The binder covers a patch of strands, loops and short helical stretches on a PRC-barrel domain-containing protein from Methanobacteriaceae, where aromatic and aliphatic side chains lie among charged ones. It is a helical minibinder of 82 residues, facing the target with its first and third helices. All structures and binding effects here come from computation, not experiment.

Target sequence: MRATELKKMVVLDNRDVEIGKVSDICIDLDKFKVENILVSTGGFFSTKYYILNMEDLAEINNSIQLKCLEEDIDQLSDLELKNSAYESYFFNDLQNIYVVSADAVTVGPVKELCIDLIELTFKIIIESTHGKFSKNDYFMIHQDDISDIREFIILKLKKDEIKQKTKEYDVKKC

Starting binder: SRSFARRMERVLERIQELLKRNGIDNPEVRSRLRKLEVLLRRYERIDDDGDDGDDDDEAREAREEFREVLRQLLEVMARANQ

Structure prediction before any mutation:
């Protein structure tokens, strides 16, 4: 499932009460796992946020079903959310990160995550920079392809190795 | 906090190693690298002062500016390799 598909999904508690929509996805860059979803509500005076562990989700179909009630979930203010984002990695922040090959060629920015909802693992989808790198618009990188990941991504692969790998990638198969 | 500053120090070291290994050195690259170093030193000074009030906003701005300059450097590198 694409991260952008998971975002905006309606979240229901265990009594089918809508508690909000997915606004972001929290990831672990060391384990390459999806840890949490960030859920936002349409509060009258302020937006309220919930951080939900993936293990607390019962089903993910057209909507997300929780195993628990809304009152069993800790709420976050806007300030607490900003502080949490400071210590954690969110998909929305990852989309501003550029990817560089082992031979110092800028490939492009992160576009998407391809999420395995069973294993809670993800692969990173990169958008090619204006056709300068590849004819393909997108390509997928795996954890094993990454040399370093923080404020930008350094791959173990050289430009030509990446181009070979991306020839058959189709974002729709995610 | 010290976590961000250490990550940025590591980022600078890694990108400098990458540039040296590939023989990339030009005025635009050097200019962005110097600016990143200045921003990192500024962030480290803000973080060391321990004032959480206004310093949180200043630290956030320094991080955002660091990311923007890093993005510019990566764009320069893309042009240099064509």
């Amino acid at each position: 499932m694409r991260a952008t598909e998971l975002k905006k999904m309606v979240v229901l508690d265990n009594r089918d009460v809508e508690i909000g929509k997915v606004s972001d996805i929290c990831i672990d860059l060391d384990k390459f796992k999806v840890e949490n979803i960030l859920v936002s509500t349409g509060g009258f005076f302020s937006t309220k946020y919930y951080i939900l562990n993936m293990e607390d989700l019962a089903e993910i179909n057209n909507s997300i079903q929780l195993k628990c009630l809304e009152e069993d979930i800790d709420q976050l203010s806007d300030l607490e959310l900003k502080n949490s984002a400071y210590e954690s990695y969110f998909f929305n922040d990852l989309q501003n990160i550029y990817v560089v090959s082992a031979d110092a060629v800028t490939v492009g920015p992160v576009k998407e995550l391809c999420i395995d909802l069973i294993e809670l693992t993800f692969k990173i989808i990169i958008e090619s920079t204006h056709g300068k790198f590849s004819k393909n618009d997108y390509f997928m990188i795996h954890q094993d392809d990454i040399s370093d990941i923080r404020e930008f991504i350094i791959l173990k692969l050289k430009k030509d190795e990446i181009k070979q790998k991306t020839k058959e990638y189709d974002v729709k198969k995610c | 906090s010290r976590s961000f500053a250490r990550r940025m120090e590591r980022v600078l070291e890694r990108i400098q190693e990458l540039l040296k290994r590939n023989g990339i050195d030009n005025p635009e690259v050097r200019s962005r690298l110097r600016k990143l170093e200045v921003l990192l030193r500024r962030y480290e000074r803000i973080d060391d002062d321990g004032d959480d009030g206004d310093d949180d906003d200043e630290a956030r701005e320094a991080r955002e500016e660091f990311r923007e300059v890093l993005r510019q450097l990566l764009e320069v590198m893309a042009r240099a390799n064509q």

Each candidate makes replacements in the template, the best design so far, and is compared with it.

## Candidate 1

How does the binder fare with leucine 18 to alanine and glutamine 82 to tryptophan?

Result: It is predicted to bind more weakly than the template. Leu18 in the first helix rests on target Ala102 and Ala104, and the terminal Gln82 on target Lys132. The candidate cannot be placed reliably, so its contacts are unknown. Lost hydrophobic packing at 18 is a plausible cause, though either replacement could be responsible.

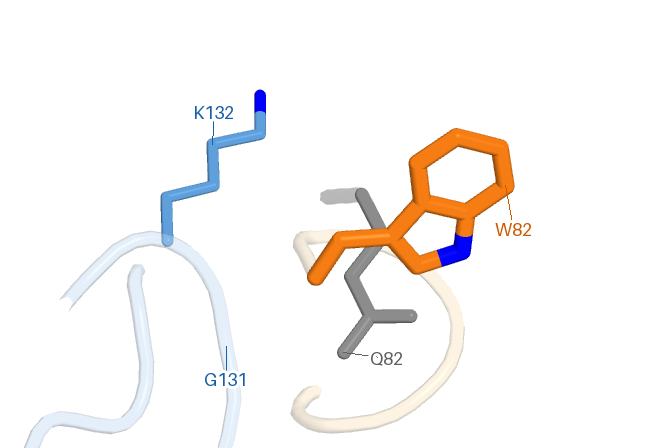
Glutamine 82 to tryptophan near target Gly131 and Lys132, with the old side chain gray, the new one orange and target residues blue. Here and below, any dashes link polar atoms that lie close in one sampled model; only those that persist from model to model count as bonds in the text.

## Candidate 2

Does leucine 18 to arginine improve binding?

Result: No, predicted binding is worse, and the pose is uncertain. The two target alanines beside Leu18 offer a charged side chain no partner, which suggests that this site prefers a nonpolar one.

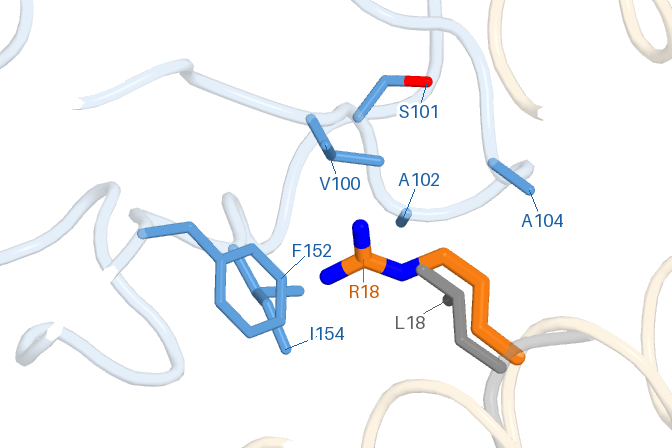
Leucine 18 to arginine, laid onto the template's pose, near target Val100, Ala102, Ala104 and Phe152.

## Candidate 3

Would valine 11 to serine with aspartate 56 to glutamine help or hurt?

Result: They help greatly in the prediction, and this becomes the template. Like valine, Ser11 in the first helix sits against target Glu151 and Phe152, but it adds a hydrogen bond to the Glu151 backbone. In the third helix, Asp56 has no lasting contact, whereas Gln56 hydrogen-bonds to target Asn83 and makes a backbone hydrogen bond with Tyr86. Binder Phe4 also settles onto Tyr86 as Arg63 leaves it. Either replacement, or both, may drive the gain.

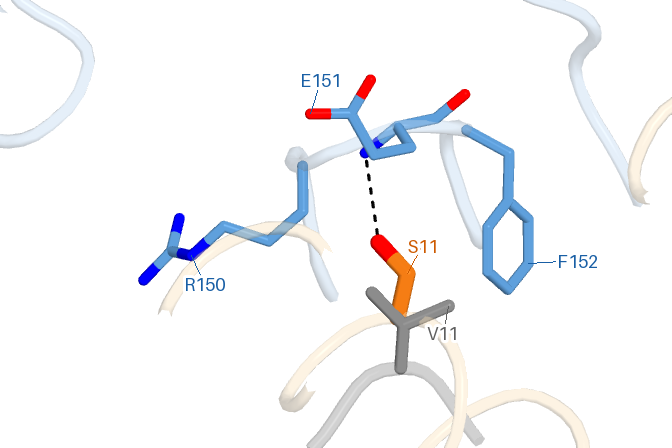
Valine 11 to serine beside target Arg150, Glu151 and Phe152.

## Candidate 4

For tighter binding, is it worth combining serine 1 to proline, arginine 2 to asparagine, phenylalanine 4 to alanine and arginine 7 to threonine?

Result: Probably not; predicted binding is about unchanged. The first two positions hardly engage the target. Ala4 only grazes target Tyr86, where phenylalanine packs. Thr7 touches target Arg150 and Glu151 but lacks arginine's Glu151 salt bridge and Tyr89 contact. Binder Met8 now meets Glu151, perhaps offsetting these losses.

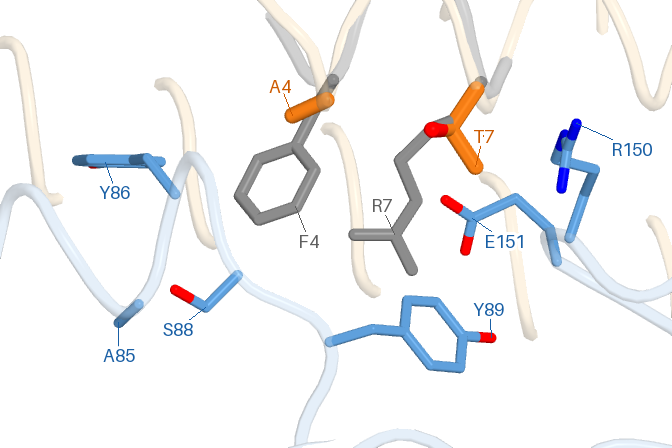
Arginine 7 to threonine and phenylalanine 4 to alanine near target Tyr86, Tyr89, Arg150 and Glu151.

## Candidate 5

How does serine 11 to tyrosine compare with the template?

Result: It is predicted to bind far more weakly, with no dependable pose. Ser11 fits closely against the target's Glu151 backbone and Phe152, probably leaving too little room for an aromatic ring.

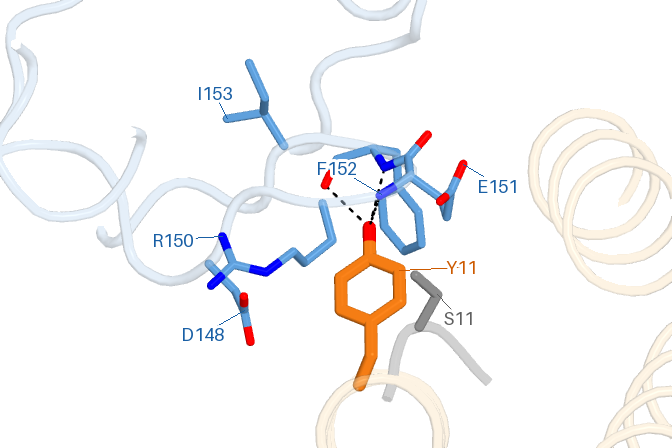
Serine 11 to tyrosine near target Arg150, Glu151 and Phe152.

## Candidate 6

Do isoleucine 24 to tyrosine and arginine 67 to histidine strengthen binding?

Result: No, modelled binding falls. Loop position 24 only brushes target Ala104 with either side chain. Arg67 in the third helix forms salt bridges with target Asp93 and Glu151 and a hydrogen bond to the Asp93 backbone. The shorter, mostly neutral histidine reaches only Glu151, hydrogen-bonding and packing there. The lost charge pairing is the likelier cause, although it is not tested alone.

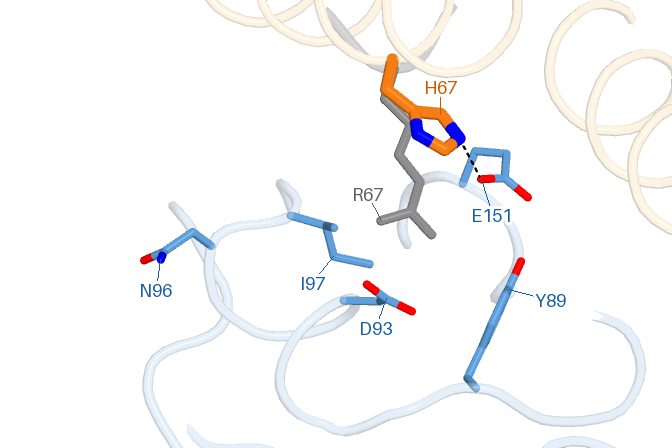
Arginine 67 to histidine near target Tyr89, Asp93 and Glu151.

## Candidate 7

Would serine 1 to lysine with serine 11 to tyrosine help or hurt?

Result: They hurt predicted binding badly, and no reliable complex emerges. Ser1 has no stable contact to lose, while Ser11 hydrogen-bonds to the target backbone. Tyr11 alone gives a similarly large drop, and Lys1 does not rescue it.

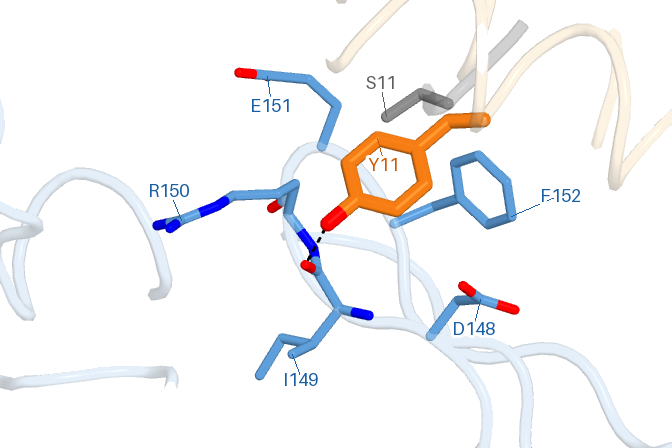
Serine 11 to tyrosine among target Asp148, Arg150, Glu151 and Phe152.

## Candidate 8

Is arginine 60 to methionine with arginine 71 to phenylalanine worth making for tighter binding?

Result: Probably not; computed binding stays about level. Both positions are in the third helix. Arg60 only skims target Tyr86, and Met60 makes no regular contact. Phe71 lies on target Tyr98 as arginine does, suggesting that this contact needs no charge.

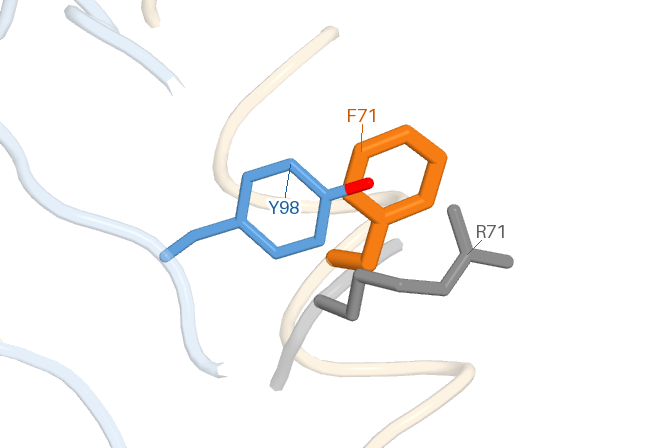
Arginine 71 to phenylalanine beside target Tyr98.

## Candidate 9

How does the binder fare with leucine 70 to methionine and leucine 74 to valine?

Result: It is expected to bind more weakly. In the third helix, Met70 keeps target Phe152 but gives up leucine's contact with Glu151. Val74 retains Tyr98 and the backbone hydrogen bond to Thr106, and packs against Val100 and Thr106, but no longer reaches Phe152. Binder Arg63 also loses its Glu151 salt bridge. Looser packing around Glu151 and Phe152 may explain the decline.

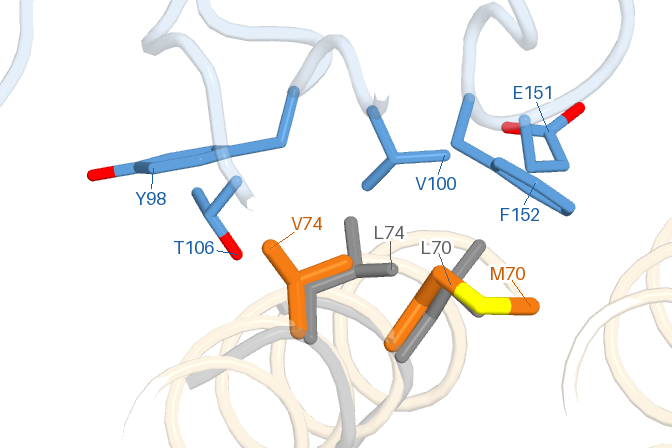
Leucine 74 to valine and leucine 70 to methionine near target Tyr98, Val100, Thr106, Glu151 and Phe152.

## Candidate 10

Does arginine 14 to glutamine improve binding?

Result: No, predicted binding stays about the same. This first-helix position trades a salt bridge with target Asp148 for a hydrogen bond, keeps Ile154 and gains Phe152. Its positive charge appears dispensable.

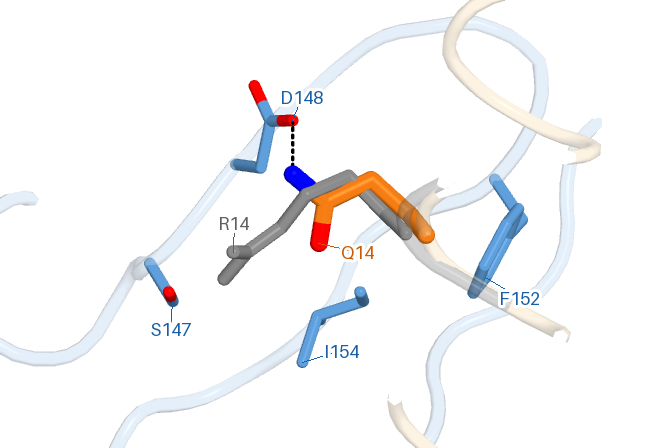
Arginine 14 to glutamine near target Asp148, Phe152 and Ile154.

## Candidate 11

Would alanine 78 to serine help or hurt?

Result: It helps in the model, and this becomes the template. Ala78, late in the third helix, scarcely reaches target Thr106. Serine packs against it and hydrogen-bonds to its backbone, while binder Leu74 and Met77 pick up target Val100. The hydroxyl probably secures this end of the helix, even though binder Arg10 loses its Asp148 salt bridge and Asn81 its hydrogen bond to Ala104.

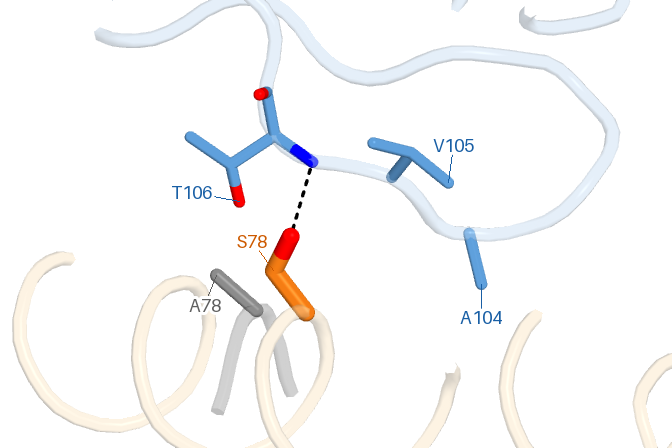
Alanine 78 to serine beside target Ala104, Val105 and Thr106.

## Candidate 12

Is serine 11 to methionine with asparagine 22 to lysine worth synthesizing for tighter binding?

Result: No, it is predicted to bind far worse, and its placement is unresolved. Met11 removes the hydroxyl that bonds to target Glu151, and Lys22 replaces a first-helix residue resting on target Asp103 and Ala104. Crowding at 11 would fit the tyrosine results, but Lys22 may contribute.

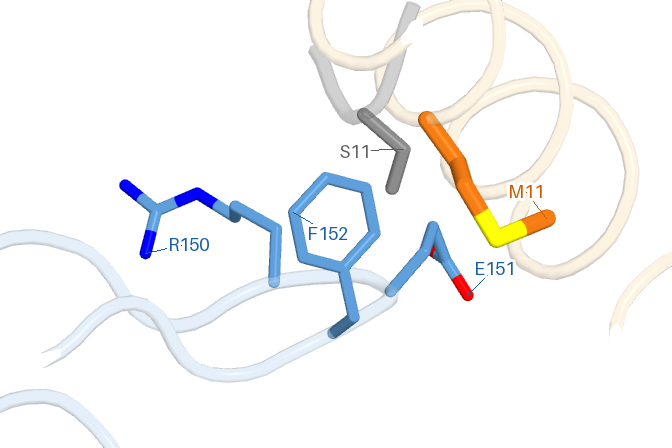
Serine 11 to methionine near target Arg150, Glu151 and Phe152.

## Candidate 13

How does a candidate with arginine 14 to leucine, lysine 35 to glutamine, arginine 71 to proline and asparagine 81 to alanine compare with the template?

Result: It is predicted to bind more tightly and becomes the template. Leu14 keeps the packing on target Asp148, Phe152 and Ile154 without the salt bridge, and binder Arg10 pairs with Asp148 instead. Binder Leu18 gains Phe152. Position 35, in the second helix, stays off the target, and Pro71 still meets Tyr98. Ala81 exchanges a hydrogen bond to the Asp103 backbone for packing on Ala104. A better hydrophobic fit is plausible, but no single replacement can be credited.

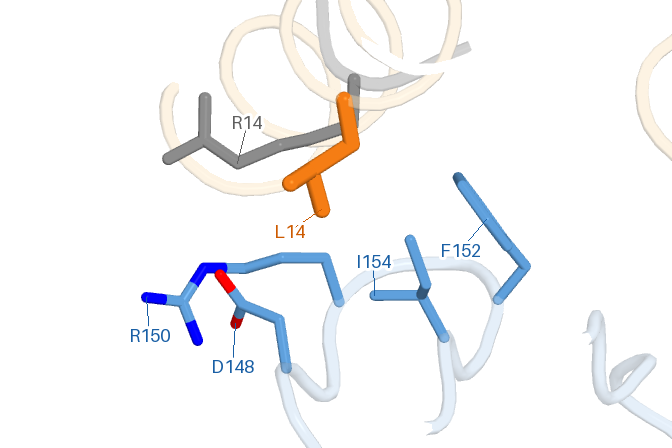
Arginine 14 to leucine near target Asp148, Phe152 and Ile154.

## Candidate 14

Does serine 3 to histidine strengthen binding?

Result: No, computed binding is much the same. At the start of the first helix, both side chains lean on target Glu87, and the ring finds no additional partner.

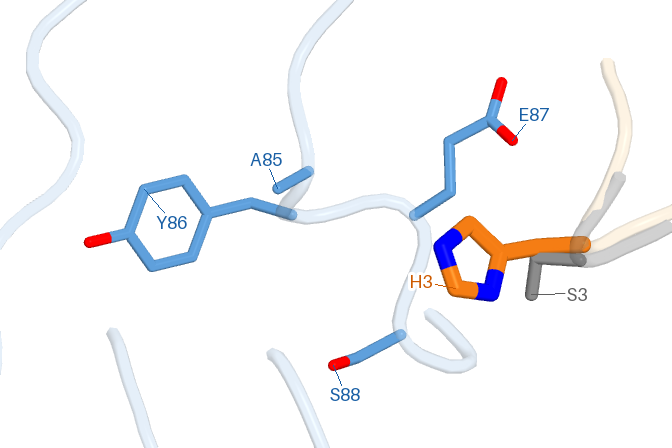
Serine 3 to histidine near target Tyr86, Glu87 and Ser88.

## Candidate 15

Would serine 3 to methionine help or hurt?

Result: Neither, really, according to the prediction. Methionine swaps serine's packing on target Glu87 for glancing contacts with Tyr86, Glu87 and Ser88. This edge position seems tolerant.

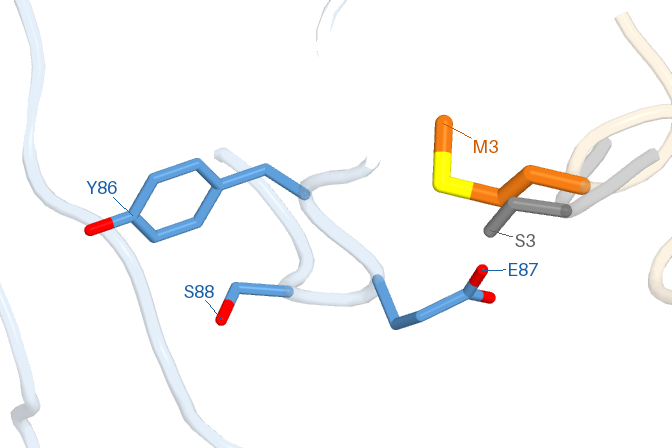
Serine 3 to methionine beside target Tyr86, Glu87 and Ser88.

## What the target wants

Candidate 13 is the best overall, with a confidently modelled interface and far better predicted binding than the start. It carries Ser11, Leu14, Gln35, Gln56, Pro71, Ser78 and Ala81.

Final binder: SRSFARRMERSLELIQELLKRNGIDNPEVRSRLRQLEVLLRRYERIDDDGDDGDDQDEAREAREEFREVLPQLLEVMSRAAQ

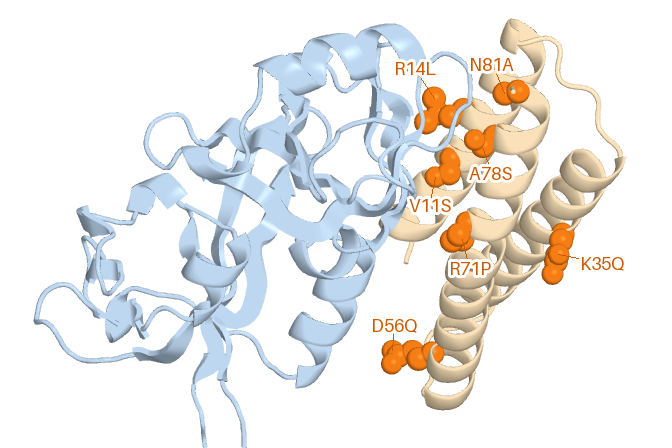
The final complex, with the target pale blue, the binder pale orange and side chains that differ from the start as orange spheres.

The predictions favor a nonpolar cluster around target Phe152, formed by binder Leu14, Ile15, Leu18, Leu70 and Leu74 and extending to target Val100, Ala104 and Ile154. They also favor small hydroxyl side chains that reach the target's backbone: Ser78 at Thr106 and, with less direct evidence, Ser11 at Glu151. A long, positive side chain appears to suit position 67, between target Asp93 and Glu151.

Positions 3, 14 and 71 accept varied side chains, and the first few residues seem to matter little. The models argue against bulk at 11 and arginine at 18. From combined replacements, they also caution against alanine at 18, histidine at 67, and exchanging the leucines at 70 and 74 for methionine and valine.